# Fitting a nanobody to a DUF7660 protein

A tyrosine on a helix of the target lies where the nanobody's CDR2 and CDR3 loops come together, with other tyrosines close by. The target is a DUF7660 domain-containing protein from a Chitinophagaceae bacterium, and the sequence may be just one domain of it.

Target: MQFPDTNNINSRESFIEFIELLHADLNQNKEKWENSTLETFLETLAQYAKDIQGYYDYSTPGINADTPSWKVFADMLIGASVYE

Starting nanobody: QVQLVESGGGSVQAGGSLRLSCAASGKDFSLYPMGWFRQAPGKEREGVAALFPVFGSTYYADSVKGRFTVSLDNAKNTVYLQMNSLKPEDTALYYCAAPKRKGYPTFGPGEPLYWGQGTQVTVSA

Every structure and outcome here is a computer model's prediction, not a laboratory measurement. Residues are numbered sequentially along each chain, without an antibody numbering scheme, and the central tyrosine is target Y55. All replacements are in the binder. Each mutant is built on the running best, initially the starting nanobody, and compared with it.

## 1. V54P

Binder V54, in CDR2, rests against target V82. What happens when proline takes its place?

The mutant is predicted to bind more weakly. P54 keeps V82 and reaches target M1 and F3, but binder R101 loses its hydrogen bonds to target Y83 and E84. The local gain may not cover that distant cost.

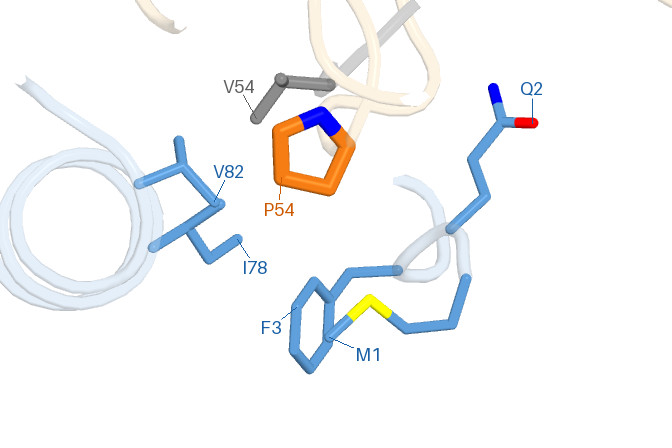
V54P near target M1, F3 and V82, with the old side chain gray, the new one orange and target residues blue. Here and below, any dashes link polar atoms that lie close in one sampled model; a bond that most other predictions lack is treated as absent in the text.

## 2. F107Y

In CDR3, binder F107 lies against target Y58. How does an added hydroxyl fare?

By the model, binding becomes less likely. Y107 still meets Y58, but its hydroxyl finds no partner, and neighboring binder T106 loses a hydrogen bond to the backbone of target G54. The polar group may disturb the loop while offering nothing in return.

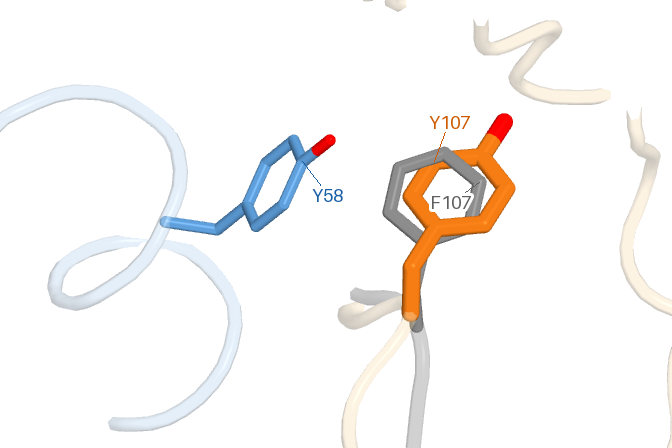
F107Y beside target Y58.

## 3. R101Q/Y104L

Binder R101 hydrogen-bonds to target Y83 and the backbone of E84, while binder Y104 leans on target D51 and Y83. What do glutamine and leucine make of these CDR3 positions?

This mutant is far less likely to bind, and the model cannot place it reliably. Losing a positive charge near acidic residues could matter, as could losing the ring, but the two effects cannot be separated.

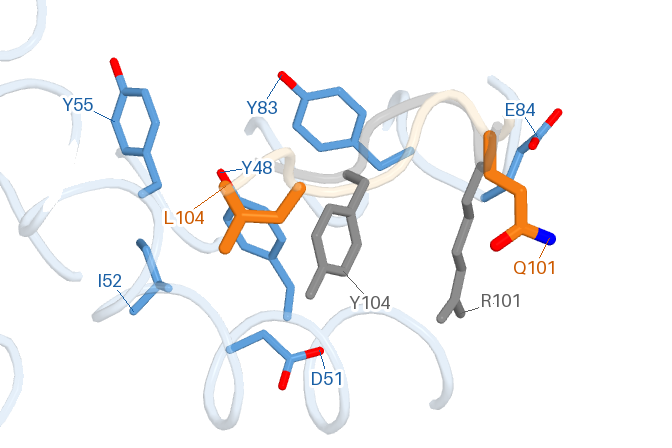
R101Q/Y104L near target D51, Y83 and E84.

## 4. A50D/P105Y

Binder A50, in CDR2, only grazes target Y58, whereas P105, in CDR3, nestles against target Y48, D51 and Y55. How does the interface respond to an acid and a large ring?

Predicted binding is much weaker, with no dependable docked structure. Aspartate may be hard to bury, or tyrosine may crowd the space that compact proline fills.

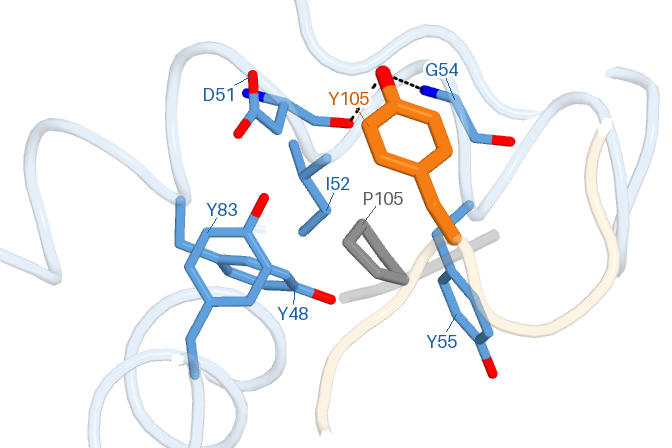
P105Y among target Y48, D51 and Y55.

## 5. F52L

The ring of binder F52, in CDR2, touches target Y55 and Y58. Can leucine do the same job?

The model makes binding far less likely and settles on no clear arrangement. Because this replacement comes alone, the loss belongs to position 52. Leucine is also hydrophobic, so the size and flat shape of the ring probably matter.

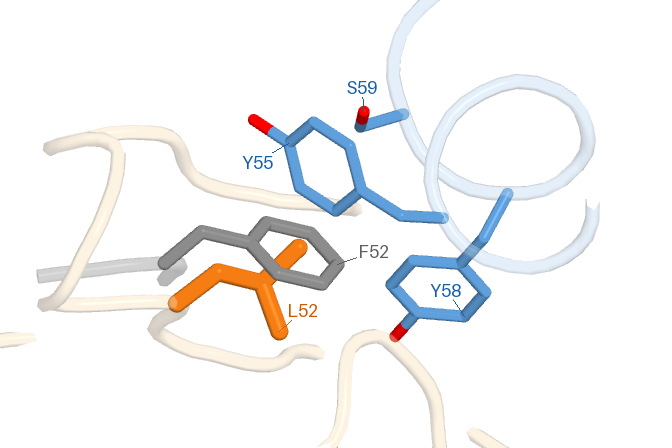
F52L beside target Y55, Y58 and S59.

## 6. F107R

Binder F107 has target Y58 as its partner. What does a long, positive side chain do here?

Weaker binding is predicted. R107 leaves Y58 for target Y83, where it forms a hydrogen bond, while binder R101 loses its hold on that same tyrosine. The new arginine seems to trade away existing contacts to make its own.

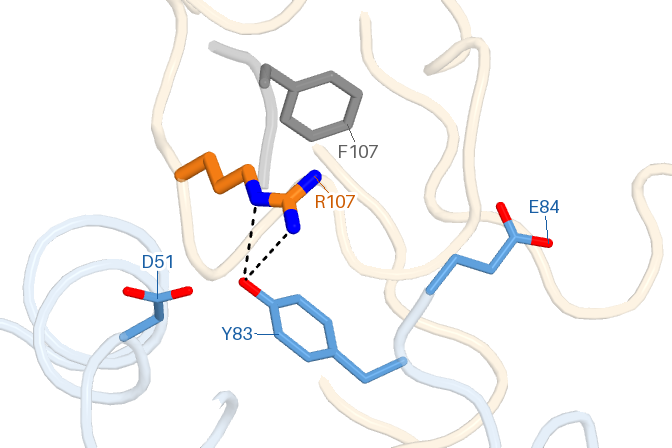
F107R near target D51, Y83 and E84, with the old binder superimposed on the new pose.

## 7. K102G/P105V

Binder K102, in CDR3, forms a salt bridge with target E34 and a backbone hydrogen bond with E84. Binder P105 sits against target Y48, D51 and Y55. What follows from glycine and valine?

The mutant is much less likely to bind, by the model, and its position on the target is uncertain. Glycine removes the charge and both replacements could loosen the loop, so either may be responsible.

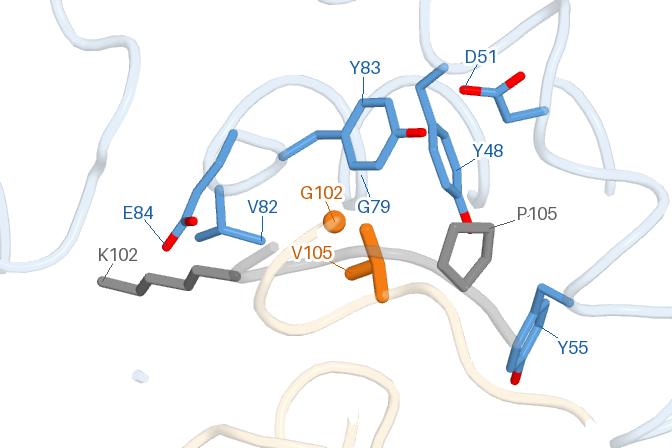
K102G/P105V near target Y48, D51, Y55 and E84.

## 8. G56R/F107L

Binder G56, in CDR2, has no lasting contact with the target, and F107 lies on target Y58. How do arginine and leucine fare together?

The pair is predicted to bind more tightly and becomes the running best. R56 hydrogen-bonds to the backbone of target F3 and lies against D5, while L107 stays on Y58. Reaching the target's acidic N-terminal stretch is a plausible benefit, although neither replacement is tested alone.

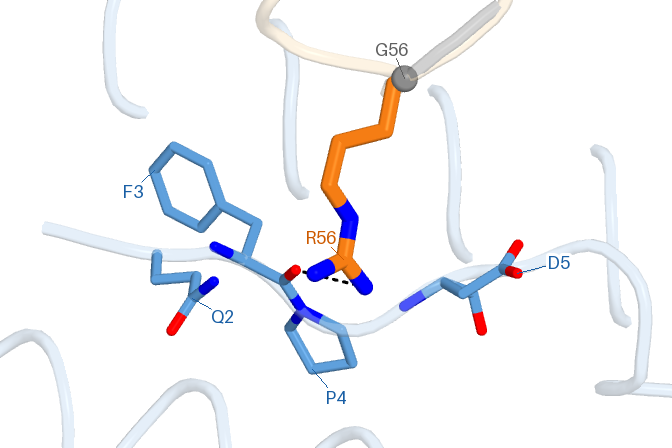
G56R beside target F3, P4 and D5.

## 9. L31T

Binder L31, in CDR1, touches target M1. What does the shorter, more polar threonine bring?

Binding is more likely, by the model, so T31 joins R56 and L107 in the running best. It settles against target F3 and V82, and binder V54 now reaches target I78. A smaller side chain may let the loops sit closer to this hydrophobic patch.

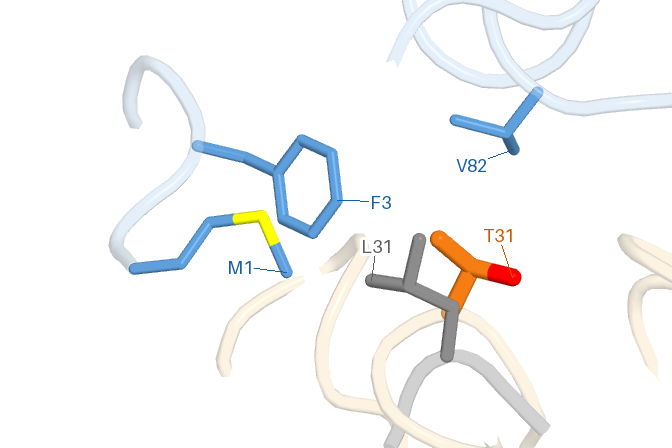
L31T near target M1, F3 and V82.

## 10. R101K

Binder R101 now hydrogen-bonds to target Q47, Y83 and the backbone of E84. Does it matter which basic residue sits here?

Predicted binding is about the same, and the running best keeps arginine. K101 rests against Y83 and E84 without those hydrogen bonds. They appear dispensable, at least when a long, positive side chain remains.

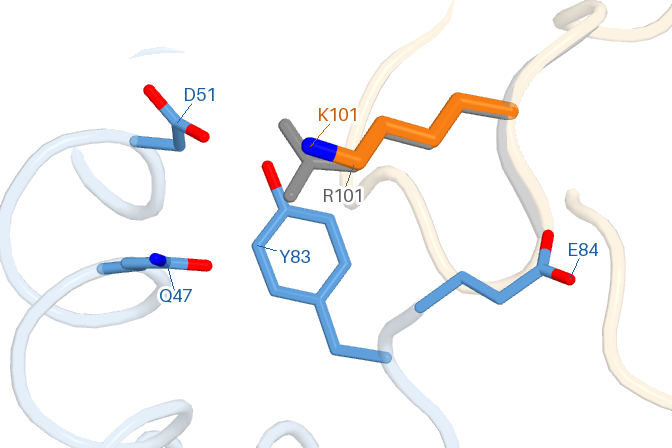
R101K near target Q47, Y83 and E84.

## 11. V54P/P99A/L113A

Binder V54 now touches target F3, I78 and V82. Binder P99 and L113, both in CDR3, have no consistent target partner. What comes of changing all three?

The model predicts tighter binding, and all three replacements enter the running best. P54 meets target M1, F3 and V82, and binder S30 gains a hydrogen bond to target K32. Neither alanine makes steady contact, so any effect of theirs is probably indirect.

V54P alone fared worse in the starting design. The alanines or the intervening replacements may account for the difference, and no single change can take the credit.

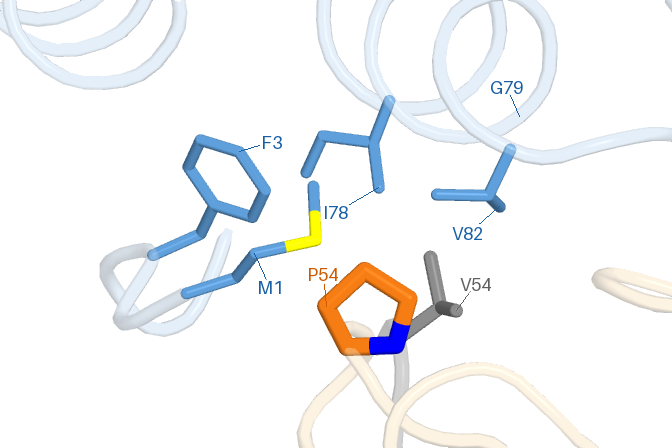
V54P near target M1, F3, I78 and V82.

## 12. T31L

Binder T31 now rests on target V82. What happens if the original leucine returns?

The mutant is predicted to bind far more weakly. L31 touches more of the target, namely M1, K32 and V82, but binder S30 loses its hydrogen bond to K32 and binder P54 slips off M1. The extra bulk probably displaces its neighbors, which agrees with the result of L31T.

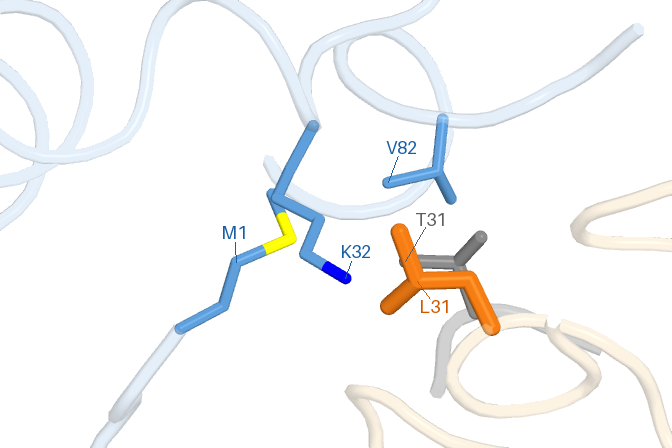
T31L near target M1, K32 and V82.

## 13. S30P/Y59R

Binder S30, in CDR1, hydrogen-bonds to target K32, and binder Y59, in CDR2, lies against target Y58. How do proline and arginine compare?

Binding becomes far less likely, by the model. R59 stays on Y58 and adds a hydrogen bond to its backbone, but P30 makes no steady contact, and binder D28 loses its salt bridge with K32. Letting go of K32 is a plausible cause, though the loss of the ring at 59 may contribute.

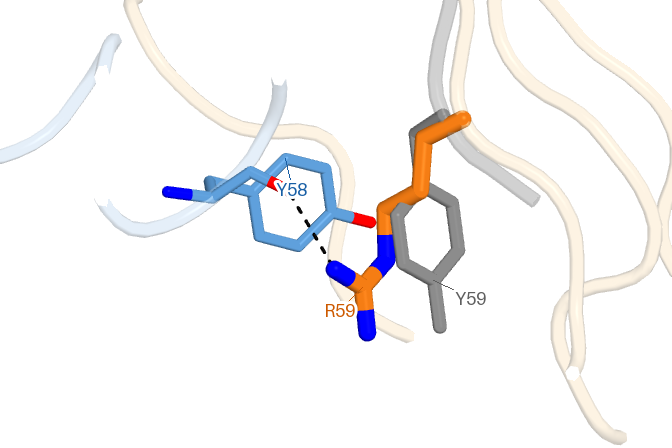
Y59R beside target Y58.

## 14. R101K/T106N

Binder R101 now lies against target E84 and hydrogen-bonds to its backbone, while T106, in CDR3, touches target Y58. What do lysine and asparagine change?

This combination is predicted to bind more weakly. N106 keeps Y58, but K101 only brushes E84. R101K alone was neutral earlier, which casts suspicion on T106N, although the surrounding design has changed since then.

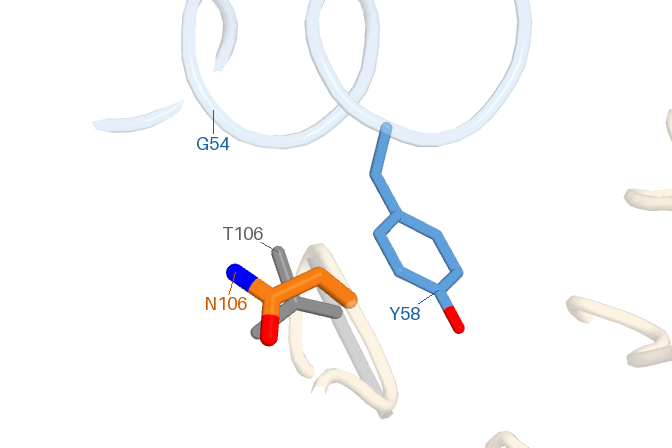
T106N near target G54 and Y58.

## 15. F55K

Binder F55, in CDR2, fills a hollow lined by target Y48, Y55, D75, I78 and G79. How does lysine fare, with an aspartate so near?

The model predicts much weaker binding. K55 hydrogen-bonds to Y48 and touches Y55, D75 and I78, but forms no salt bridge. Burying a charge in this largely nonpolar hollow probably costs more than the hydrogen bond returns.

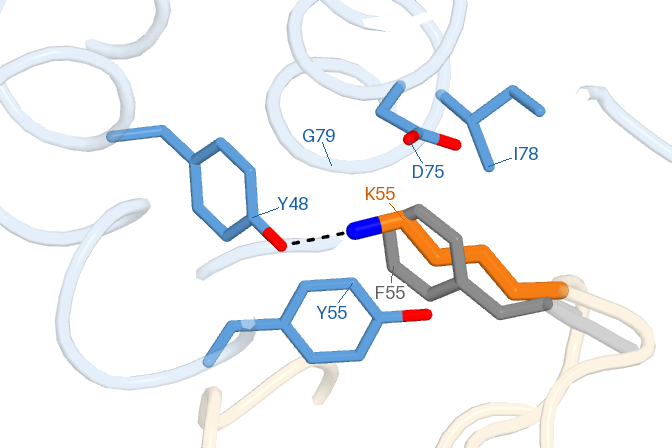
F55K among target Y48, Y55, D75 and I78.

## 16. F52N/Y104G

Binder F52 now contacts target Y55, Y58 and S59, while binder Y104 has only a glancing contact with target Y83. What happens with asparagine and glycine in place of the rings?

The mutant is far less likely to bind, and the model finds no convincing placement. Given the result of F52L, losing F52 could be enough to explain this, so little can be concluded about Y104.

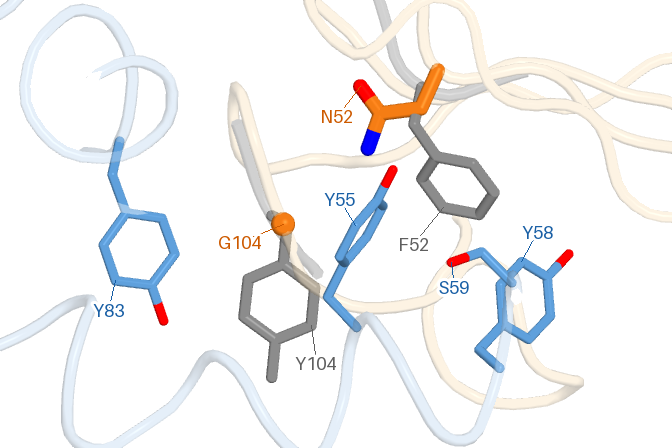
F52N/Y104G near target Y55, Y58, S59 and Y83.

## 17. F55L

Binder F55 occupies the hollow formed by target Y48, Y55, D75, I78 and G79. Can leucine stand in for it?

The model sees little difference in binding, and F55 stays. L55 keeps Y55, D75 and I78 but gives up Y48 and G79. Set beside F55K, this suggests that the hollow needs a hydrophobic occupant, which need not be aromatic.

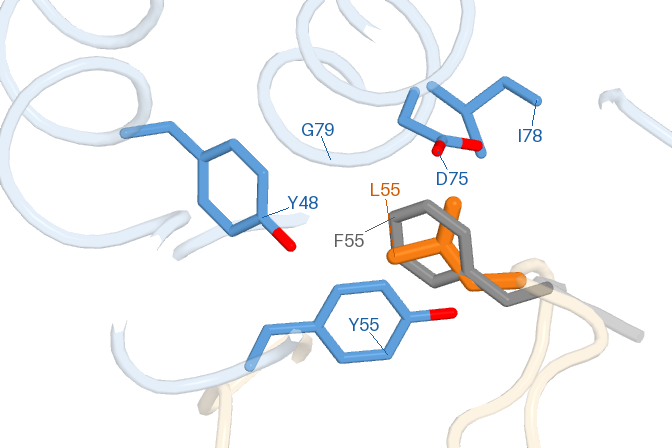
F55L among target Y55, D75 and I78.

## What this target wants

The best design overall is mutant 11, which carries L31T/V54P/G56R/P99A/F107L/L113A. It is predicted to bind far more tightly than the starting nanobody, and the model is confident of its interface.

Final nanobody: QVQLVESGGGSVQAGGSLRLSCAASGKDFSTYPMGWFRQAPGKEREGVAALFPPFRSTYYADSVKGRFTVSLDNAKNTVYLQMNSLKPEDTALYYCAAAKRKGYPTLGPGEPAYWGQGTQVTVSA

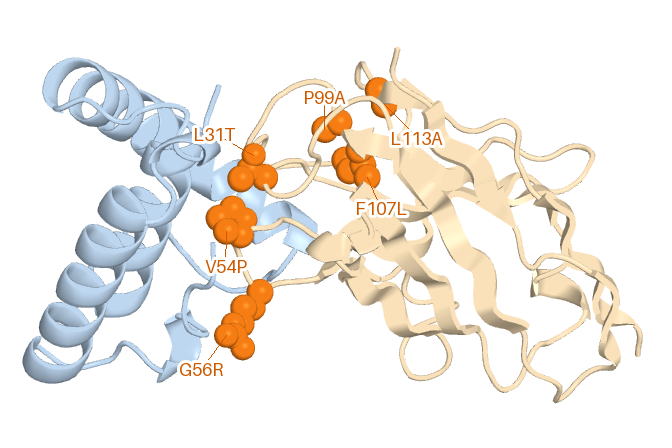
The final complex, with the target pale blue, the binder pale orange and the side chains that differ from the start as orange spheres.

At the center, the predictions favor an aromatic ring at binder position 52, against target Y55 and Y58, and a hydrophobic residue at 55, either phenylalanine or leucine, beside target Y55 and I78. At binder 31, by target V82, they prefer small threonine to leucine. Binder R56 and P54 engage the target's N-terminus and L107 meets target Y58, though each is favored only as part of a combination.

Around the edge, the favored design pairs binder D28 and S30 with target K32, and binder K102 with target E34 and E84. Position 101 accepts arginine or, in the setting where it is tested alone, lysine. Binder S30, Y59, K102, P105 and T106 are worth keeping, with the caution that the evidence for each comes from double mutants.

The predictions argue against removing the ring at binder 52, burying lysine at 55, restoring leucine at 31, or placing tyrosine or arginine at 107. They also suggest judging each new contact by what it displaces elsewhere.